A minibinder against ribose 5-phosphate isomerase B

The starting design was a 68-residue minibinder that rested its first two helices and the following loop against ribose 5-phosphate isomerase B from a Candidatus Woesearchaeota archaeon. All structures and changes in binding described here were predicted by computation, and none was measured at the bench.

Target sequence: MKHIQGFIASDHRGFWLKDYLKHKYPLIDLGTFDDSKRVDYPDYAKKLCNLVKKENSKGILICGTGIGMSIAANRYKGIRAALCRDERDAEMARTHNDANVLVLAGDFIKGARADKIVEVFFKTRFSQETRHKNRIKKLG

Starting binder sequence: GESPLEKFAEKLRKALEKKGLYNDPEAKEQAYATFLAKYPLPDEENFTDEELEKIVEEIAEEVAKKLQ

This is the structural model for those sequences.
Amino acid sequence: MKHIQGFIASDHRGFWLKDYLKHKYPLIDLGTFDDSKRVDYPDYAKKLCNLVKKENSKGILICGTGIGMSIAANRYKGIRAALCRDERDAEMARTHNDANVLVLAGDFIKGARADKIVEVFFKTRFSQETRHKNRIKKLG
Amino acid sequence: GESPLEKFAEKLRKALEKKGLYNDPEAKEQAYATFLAKYPLPDEENFTDEELEKIVEEIAEEVAKKLQ
């Protein structure tokens, strides 16, 4: 049995996918809290990334395409954010890159597919191979 | 961590531990929801450490009452 725990945040375009996921998994919702107001995705990446670092946990960031959230999150030292289109991306992000933030495209990823990506991301362990550790160290 | 949100997280941990609620995921979730409803962008606030601690204690007490 698998425990999916961590933080989740989105801008207004990612709101509905976030709402779907937070009601399925024990994720702490950092906002946005409704889809009627436009918000700036970097503010939500900041909140989530700071807590992921502080708590040594994992998180999920969602915007329209996922591109903006990926860019914003990776500005934070110690954050390795991976925009995942499918389960294979999630597996590789974890095994090879020790990704600690999953980014989803709310415009394109629907519920059941999101479930598979999230479950693979949280269940898959980092491989601990020396070559991957060395590459991650270079990210700073 | 030095951001207001990071300070909130640390103070919340201590407050919930005192109430025996630290390992209760519902308590943690409700505390964040309460705080962020009032301060959606807490890092734009200018909390003193004393002010933030008081906010956290009030939230933890409210959450404990709600979960009784």

On binder helix 1, L5 lay against target K47 and L51, E6 leaned on target N50, and E10 formed a salt bridge with target K54. On helix 2, K28 touched target I28 and paired with target E55, Y32 sat among target F7, I28, L30 and L51, and L36 covered target L30 and F33. In the binder's loop, the backbone of P40 hydrogen-bonded to target K47, while L41 touched target D43 and E44 put a like charge near that same aspartate. Each mutant was made from the best design so far and compared with it. That design is called the reference, and at first it was the starting binder.

1. L41->R, in the loop after helix 2, came out as a tie with the reference in predicted binding. The leucine had rested against target D43, and although an arginine could in principle pair with that carboxylate, it found no lasting partner. Elsewhere, binder E6 gained a hydrogen bond to target N50 and binder E29 met target I28, while the bond from the binder's P40 backbone to target K47 disappeared. Either the leucine contributed little or these shifts made up for it. The substitution was not kept.

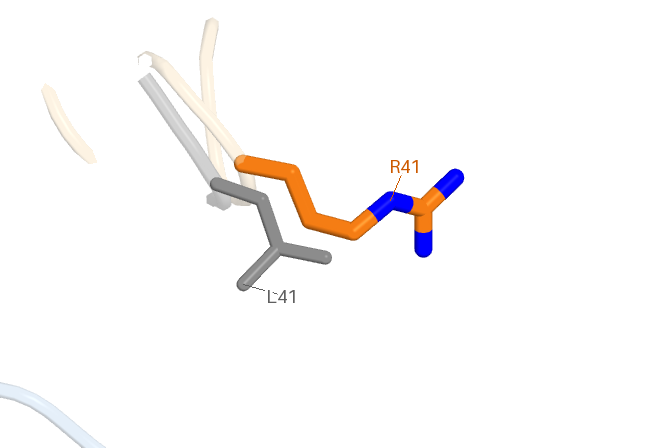
Binder L41->R with the old binder overlaid on the new pose, the old side chain gray and the new one orange; target residues, blue in these close-ups, are too distant here to be drawn. Throughout, dashed lines are the polar contacts of just the one model drawn; only those that persist from model to model count as bonds in the text.

2. Introduced into helix 2, L36->K was a large setback for predicted binding. The leucine had covered target L30 and F33, and with lysine in its place the binder could no longer be positioned reliably on the target. The likely difficulty was that a charged amine gives up water when pressed against a leucine and a phenylalanine, and gets little in return. Leucine stayed.

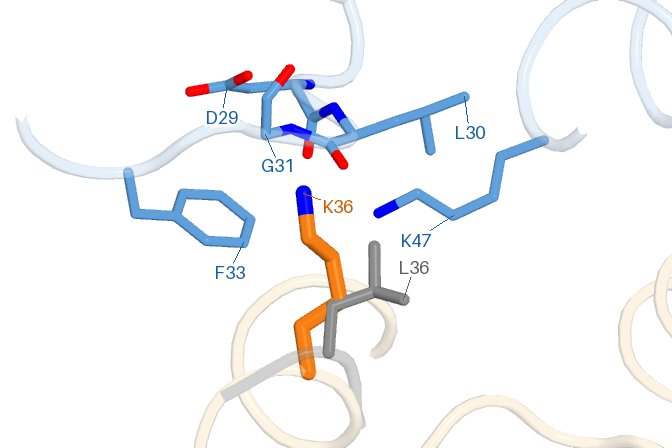
Binder L36->K, superimposed on the reference pose, with target D29, L30, G31, F33 and K47.

3. Next to the reference, the E10->L mutant was predicted to bind the target less well. The glutamate on helix 1 had made a salt bridge with target K54, whereas the leucine made no persistent contact with the target. A charge pair had apparently been given up with no nonpolar packing to replace it, and E10 was retained.

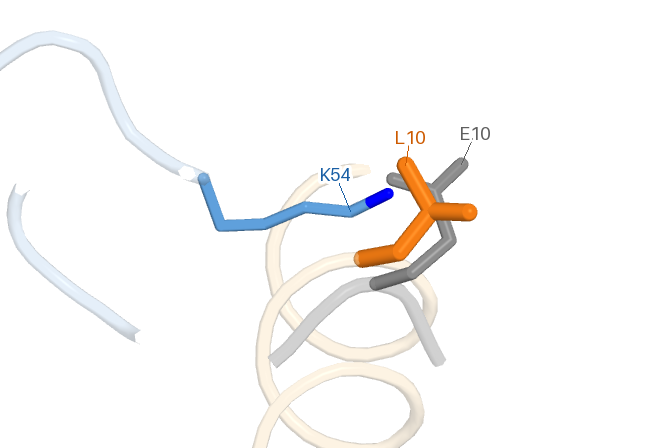
Binder E10->L beside target K54.

4. L5->A yielded a binder expected to grip the target far less firmly than the reference did. Near the start of helix 1, the leucine had reached target L51 and K47, a lysine whose long hydrocarbon stem can serve as a packing surface. The alanine mutant had no dependable docking arrangement. A methyl group was probably too short to fill the space between the two helices, and the substitution was dropped.

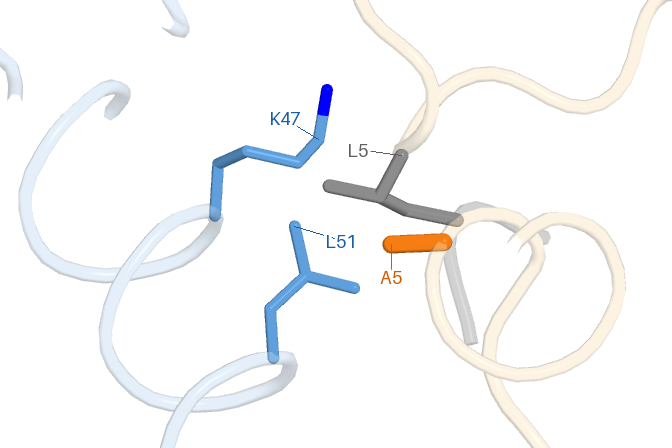
Binder L5->A with target K47 and L51.

5. With E6->W set against the reference, the predicted advantage in binding went to the reference by a wide margin. This helix 1 glutamate had lain against target N50, on a polar stretch of the target helix. The mutant complex was too uncertain for its contacts to be read, but a bulky, rigid indole may have fitted poorly where a flexible acid had sat. The reference was unchanged.

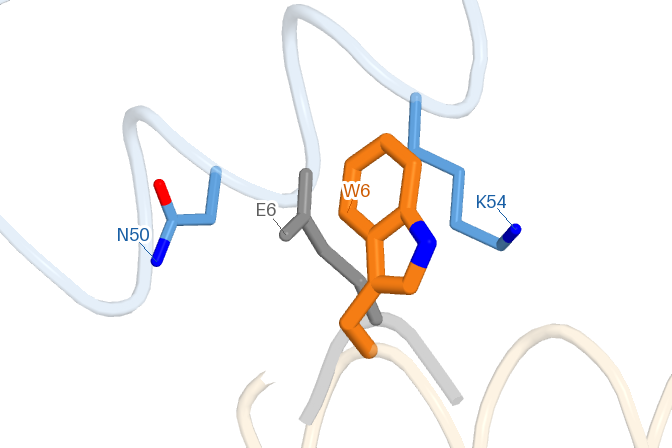
Binder E6->W with target N50 and K54.

6. In this binder, L5->D was a severe setback for computed binding. Where leucine had nestled against target K47 and L51, aspartate left the binder without a well-defined placement. One might have expected an acid to benefit from the nearby lysine, but aspartate is short and costly to bury beside a leucine. Together with the alanine result, this suggested that the position needed nonpolar bulk, and L5 remained.

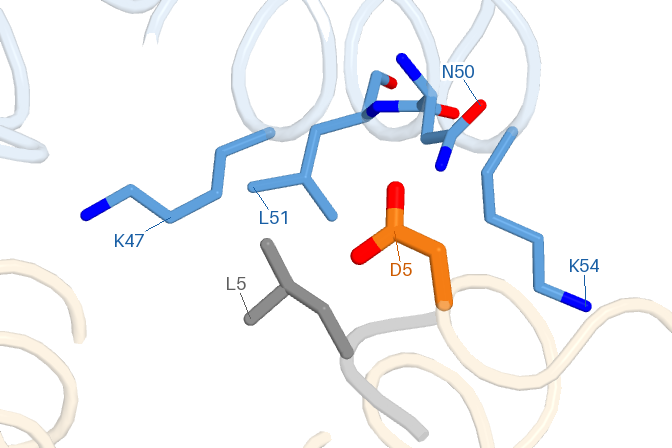
Binder L5->D, superimposed on the reference pose, with target K47, N50, L51 and K54.

7. Compared with the reference, the A9->K mutant was modelled as binding much worse. The alanine, one turn along helix 1 from L5, had only grazed target L51 and E55. Lysine might have reached that glutamate, yet no trustworthy complex emerged. A small residue with little contact can still face directly into an interface, and there was probably too little room here for a long, charged side chain. Alanine was kept.

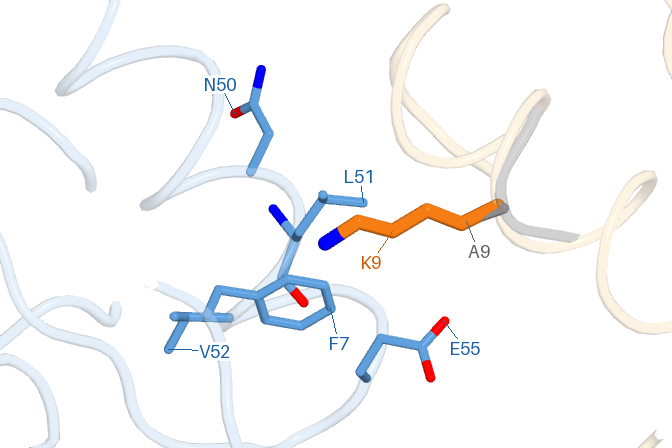
Binder A9->K, superimposed on the reference pose, with target F7, N50, L51, V52 and E55.

8. S3->W gave a binder whose predicted hold on the target was far weaker than that of the reference. The serine, in the short loop leading into helix 1, had made only glancing contact with target N50. Tryptophan offered more surface, but the binder's position became uncertain. The ring may have crowded the target, or the loss of serine, which often caps the start of a helix, may have unsettled the binder itself. The contacts could not distinguish these possibilities, and the mutant was set aside.

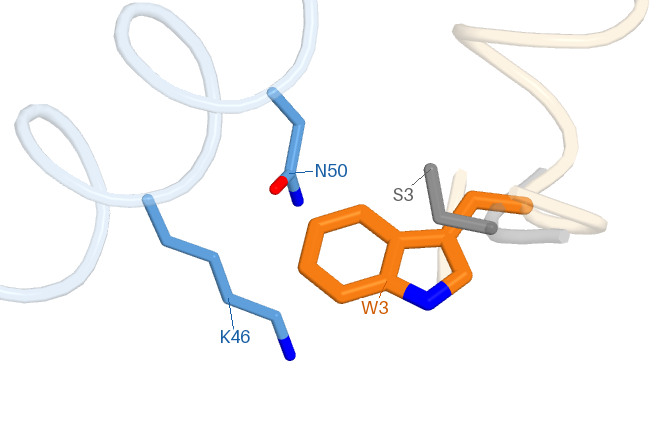
Binder S3->W with target K46 and N50.

9. Between E6->K and the reference, predicted binding strongly favored the reference. The glutamate's contact with target N50 gave way to a complex too poorly defined to interpret. This face of the target helix carried K46, K47 and K54, so reversing the binder's charge plausibly introduced repulsion. Since tryptophan had also fared badly here, the simplest reading was that the acid itself suited the site. E6 stayed.

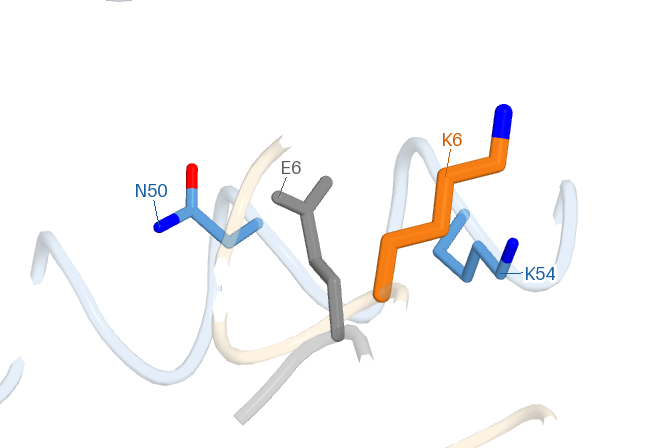
Binder E6->K, superimposed on the reference pose, with target N50 and K54.

10. Placed in helix 1, L5->F was a neutral change for predicted binding. Phenylalanine lay against target K47 and L51 just as leucine had, and binder A9 picked up a contact with target K54. Taken with alanine and aspartate, this pointed to a need for a large hydrophobic side chain, with some freedom as to its shape. The ring brought no clear benefit, so the reference kept its leucine.

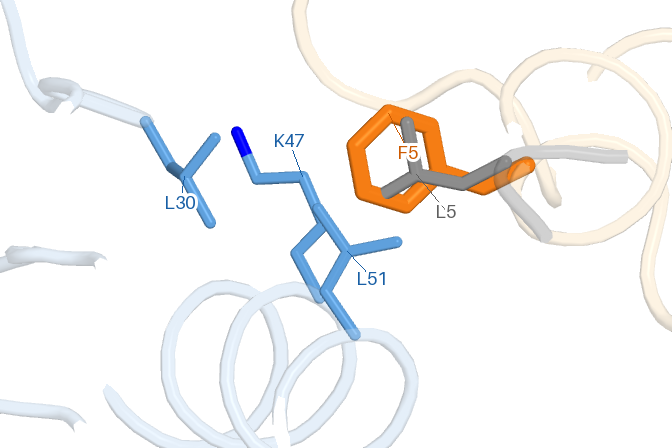
Binder L5->F with target L30, K47 and L51.

11. Next to the reference, the E29->R mutant was predicted to bind the target far better. The glutamate on helix 2 had scarcely reached target L27 and I28. Arginine lay along target I28 and hydrogen-bonded to the backbone of target K22, Y25 and L27, where a helix ran out into a loop. Such places tend to expose carbonyl oxygens, to which a guanidinium group can donate hydrogen bonds and a carboxylate cannot. That match probably explained the gain, and this mutant became the reference.

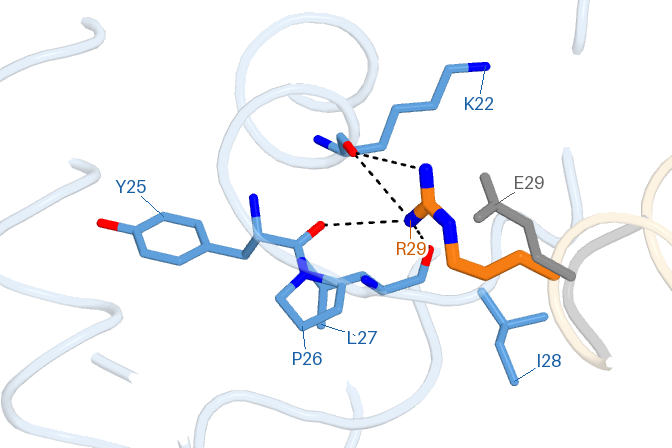
Binder E29->R with target K22, Y25, P26, L27 and I28.

12. Y32->E yielded a binder computed to grip the target much less firmly than the new reference. From the middle of helix 2, the tyrosine had contacted target F7, I28, L30 and L51, a hydrophobic patch assembled from a strand, a loop and a helix. With glutamate there was no credible placement of the binder, even with R29 present. Replacing a broad ring with a smaller, charged group presumably cost packing and added a penalty for burying charge. Tyrosine was retained.

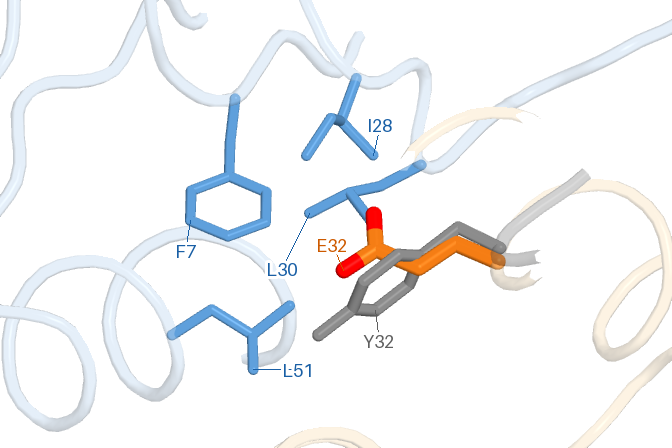
Binder Y32->E, superimposed on the reference pose, with target F7, I28, L30 and L51.

13. For R29->L versus the reference, the advantage in modelled binding lay heavily with the reference. Leucine touched target P26 and I28 but could make none of the arginine's hydrogen bonds to the target backbone. Contacts also lapsed between binder E6 and target K54, binder Y32 and target L30, and binder L41 and target D43. A hydrogen bond from binder E6 to target N50 and a salt bridge from binder E10 to target K54 appeared without making up the difference. Nonpolar contact alone seemed insufficient at this position, and R29 stayed.

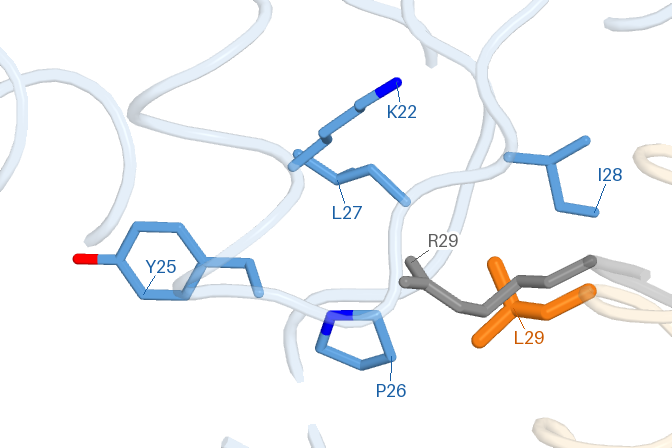
Binder R29->L with target K22, Y25, P26, L27 and I28.

14. Introduced toward the far end of helix 1, K18->E left predicted binding essentially unchanged. Neither the lysine nor the glutamate had a stable contact with the target, which was probably why a charge reversal was tolerated. The salt bridge between binder E10 and target K54, present at the start but absent from the current reference, returned without an evident benefit. The substitution was not carried forward.

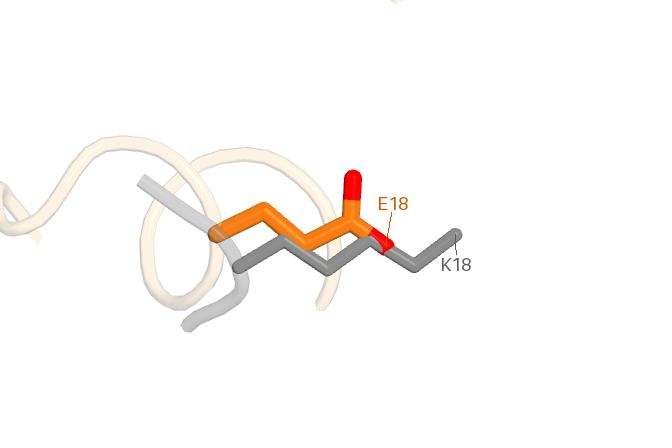
Binder K18->E, with no target residue near enough to be drawn.

15. Relative to the reference, the A37->K mutant was predicted to bind better. The alanine, late in helix 2, had only brushed target F33, whereas lysine was long enough to lie against it. Its methylene groups, and perhaps an attraction between its charge and the aromatic ring, could account for the gain. Unlike a lysine at neighboring position 36, this one could presumably touch the hydrophobic patch while keeping its amine in water. The mutant, carrying both R29 and K37, became the reference.

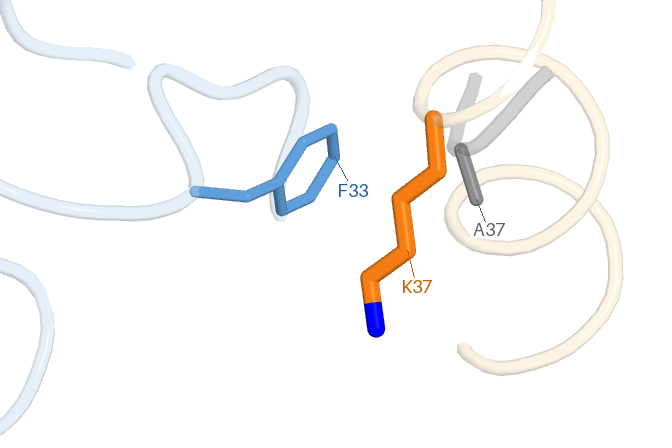
Binder A37->K beside target F33.

16. D43->A, in the binder's loop after helix 2, produced a design expected to hold the target far less firmly than the reference. In the reference this aspartate formed a salt bridge with target K46, and alanine kept no regular contact at all. Binder R29 also lost its bond to the backbone of target K22, and binder K37 left target F33, although binder K28 regained its salt bridge with target E55. The loop's charge pair may therefore have helped to seat the whole binder. The aspartate was kept.

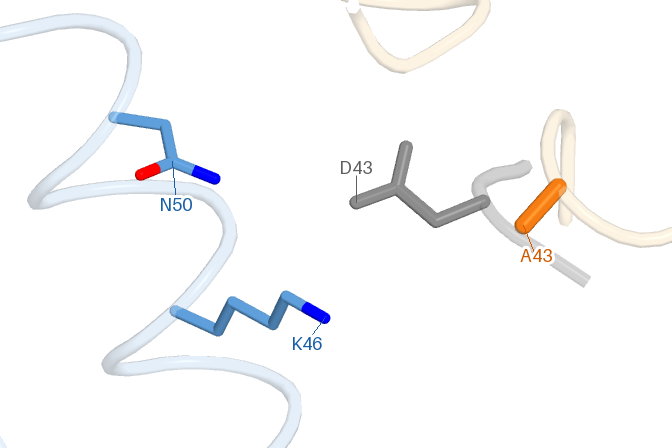
Binder D43->A with target K46 and N50.

17. With R29->Q weighed against the reference, the advantage in predicted binding went to the reference. There the arginine hydrogen-bonded to the backbone of target K22 and L27 and lay against target P26, L27 and I28. Glutamine preserved only the bond to L27 and the contact with I28. Being shorter and uncharged, it apparently did just part of the job. This agreed with the glutamate and leucine results, since neither of those side chains could donate such bonds, and arginine remained.

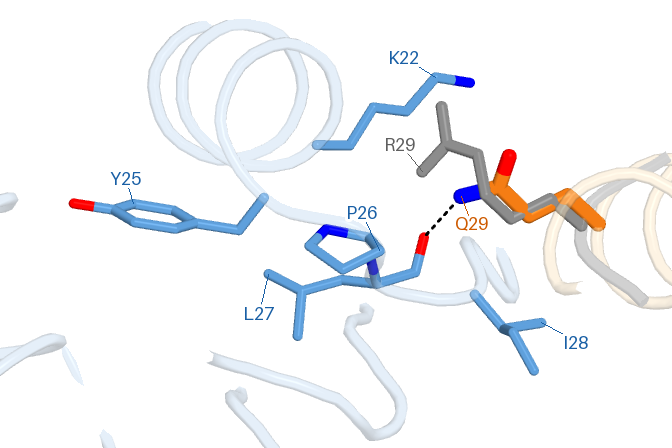
Binder R29->Q with target K22, Y25, P26, L27 and I28.

18. Introduced into the loop after helix 2, P42->T was a major setback for predicted binding. The proline had only skimmed target K47, and threonine made no consistent contact. Farther away, binder R29 lost its bonds to the backbone of target K22 and L27, binder A9 parted from target K54, and binder P25 came against target Q5. The small local contact hardly explained so large an effect. Proline may instead have stiffened the loop in a shape that kept the binder aligned, and the substitution was not kept.

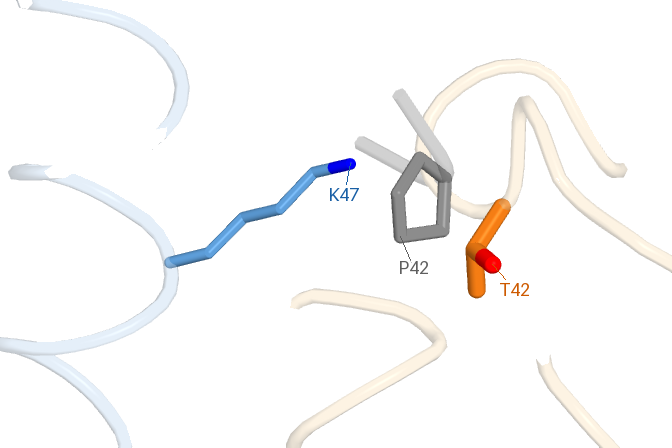
Binder P42->T beside target K47.

The best design overall was mutant 15, which combined E29->R with A37->K. Its interface was modelled with confidence, and it was predicted to bind far better than the starting design.

Final binder sequence: GESPLEKFAEKLRKALEKKGLYNDPEAKRQAYATFLKKYPLPDEENFTDEELEKIVEEIAEEVAKKLQ

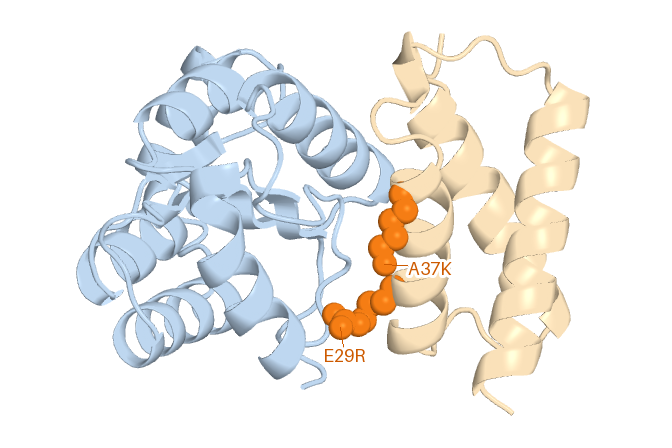
The whole final complex, with the target pale blue, the binder pale orange and the side chains from E29->R and A37->K shown as orange spheres.

Against this target, the predictions favored a hydrophobic center built from binder positions 5, 32 and 36. That meant leucine or phenylalanine at 5 against target K47 and L51, tyrosine at 32 over target F7, I28, L30 and L51, and leucine at 36 against target L30 and F33. Around that center they favored a long hydrogen-bond donor at binder position 29, where arginine reached the target backbone between K22 and L27, and a lysine at binder position 37 beside target F33. Acidic residues suited the target's lysine-rich helix, notably binder D43 opposite target K46 and binder E6 near target N50 and K54. Binder E10 appeared to help the starting design, although in the final complex the salt bridge to target K54 came from binder E2.

The predictions disfavored putting charge into the hydrophobic center, shrinking binder position 5, or removing the acids that faced the target's lysines. They also went against replacing binder S3, A9 and P42, each tested with a single substitution, even though these residues made little contact at the time. What they favored overall was a binder that kept those small or rigid residues and its nonpolar center, and extended long, basic side chains from helix 2 to the target's exposed backbone and aromatic edge.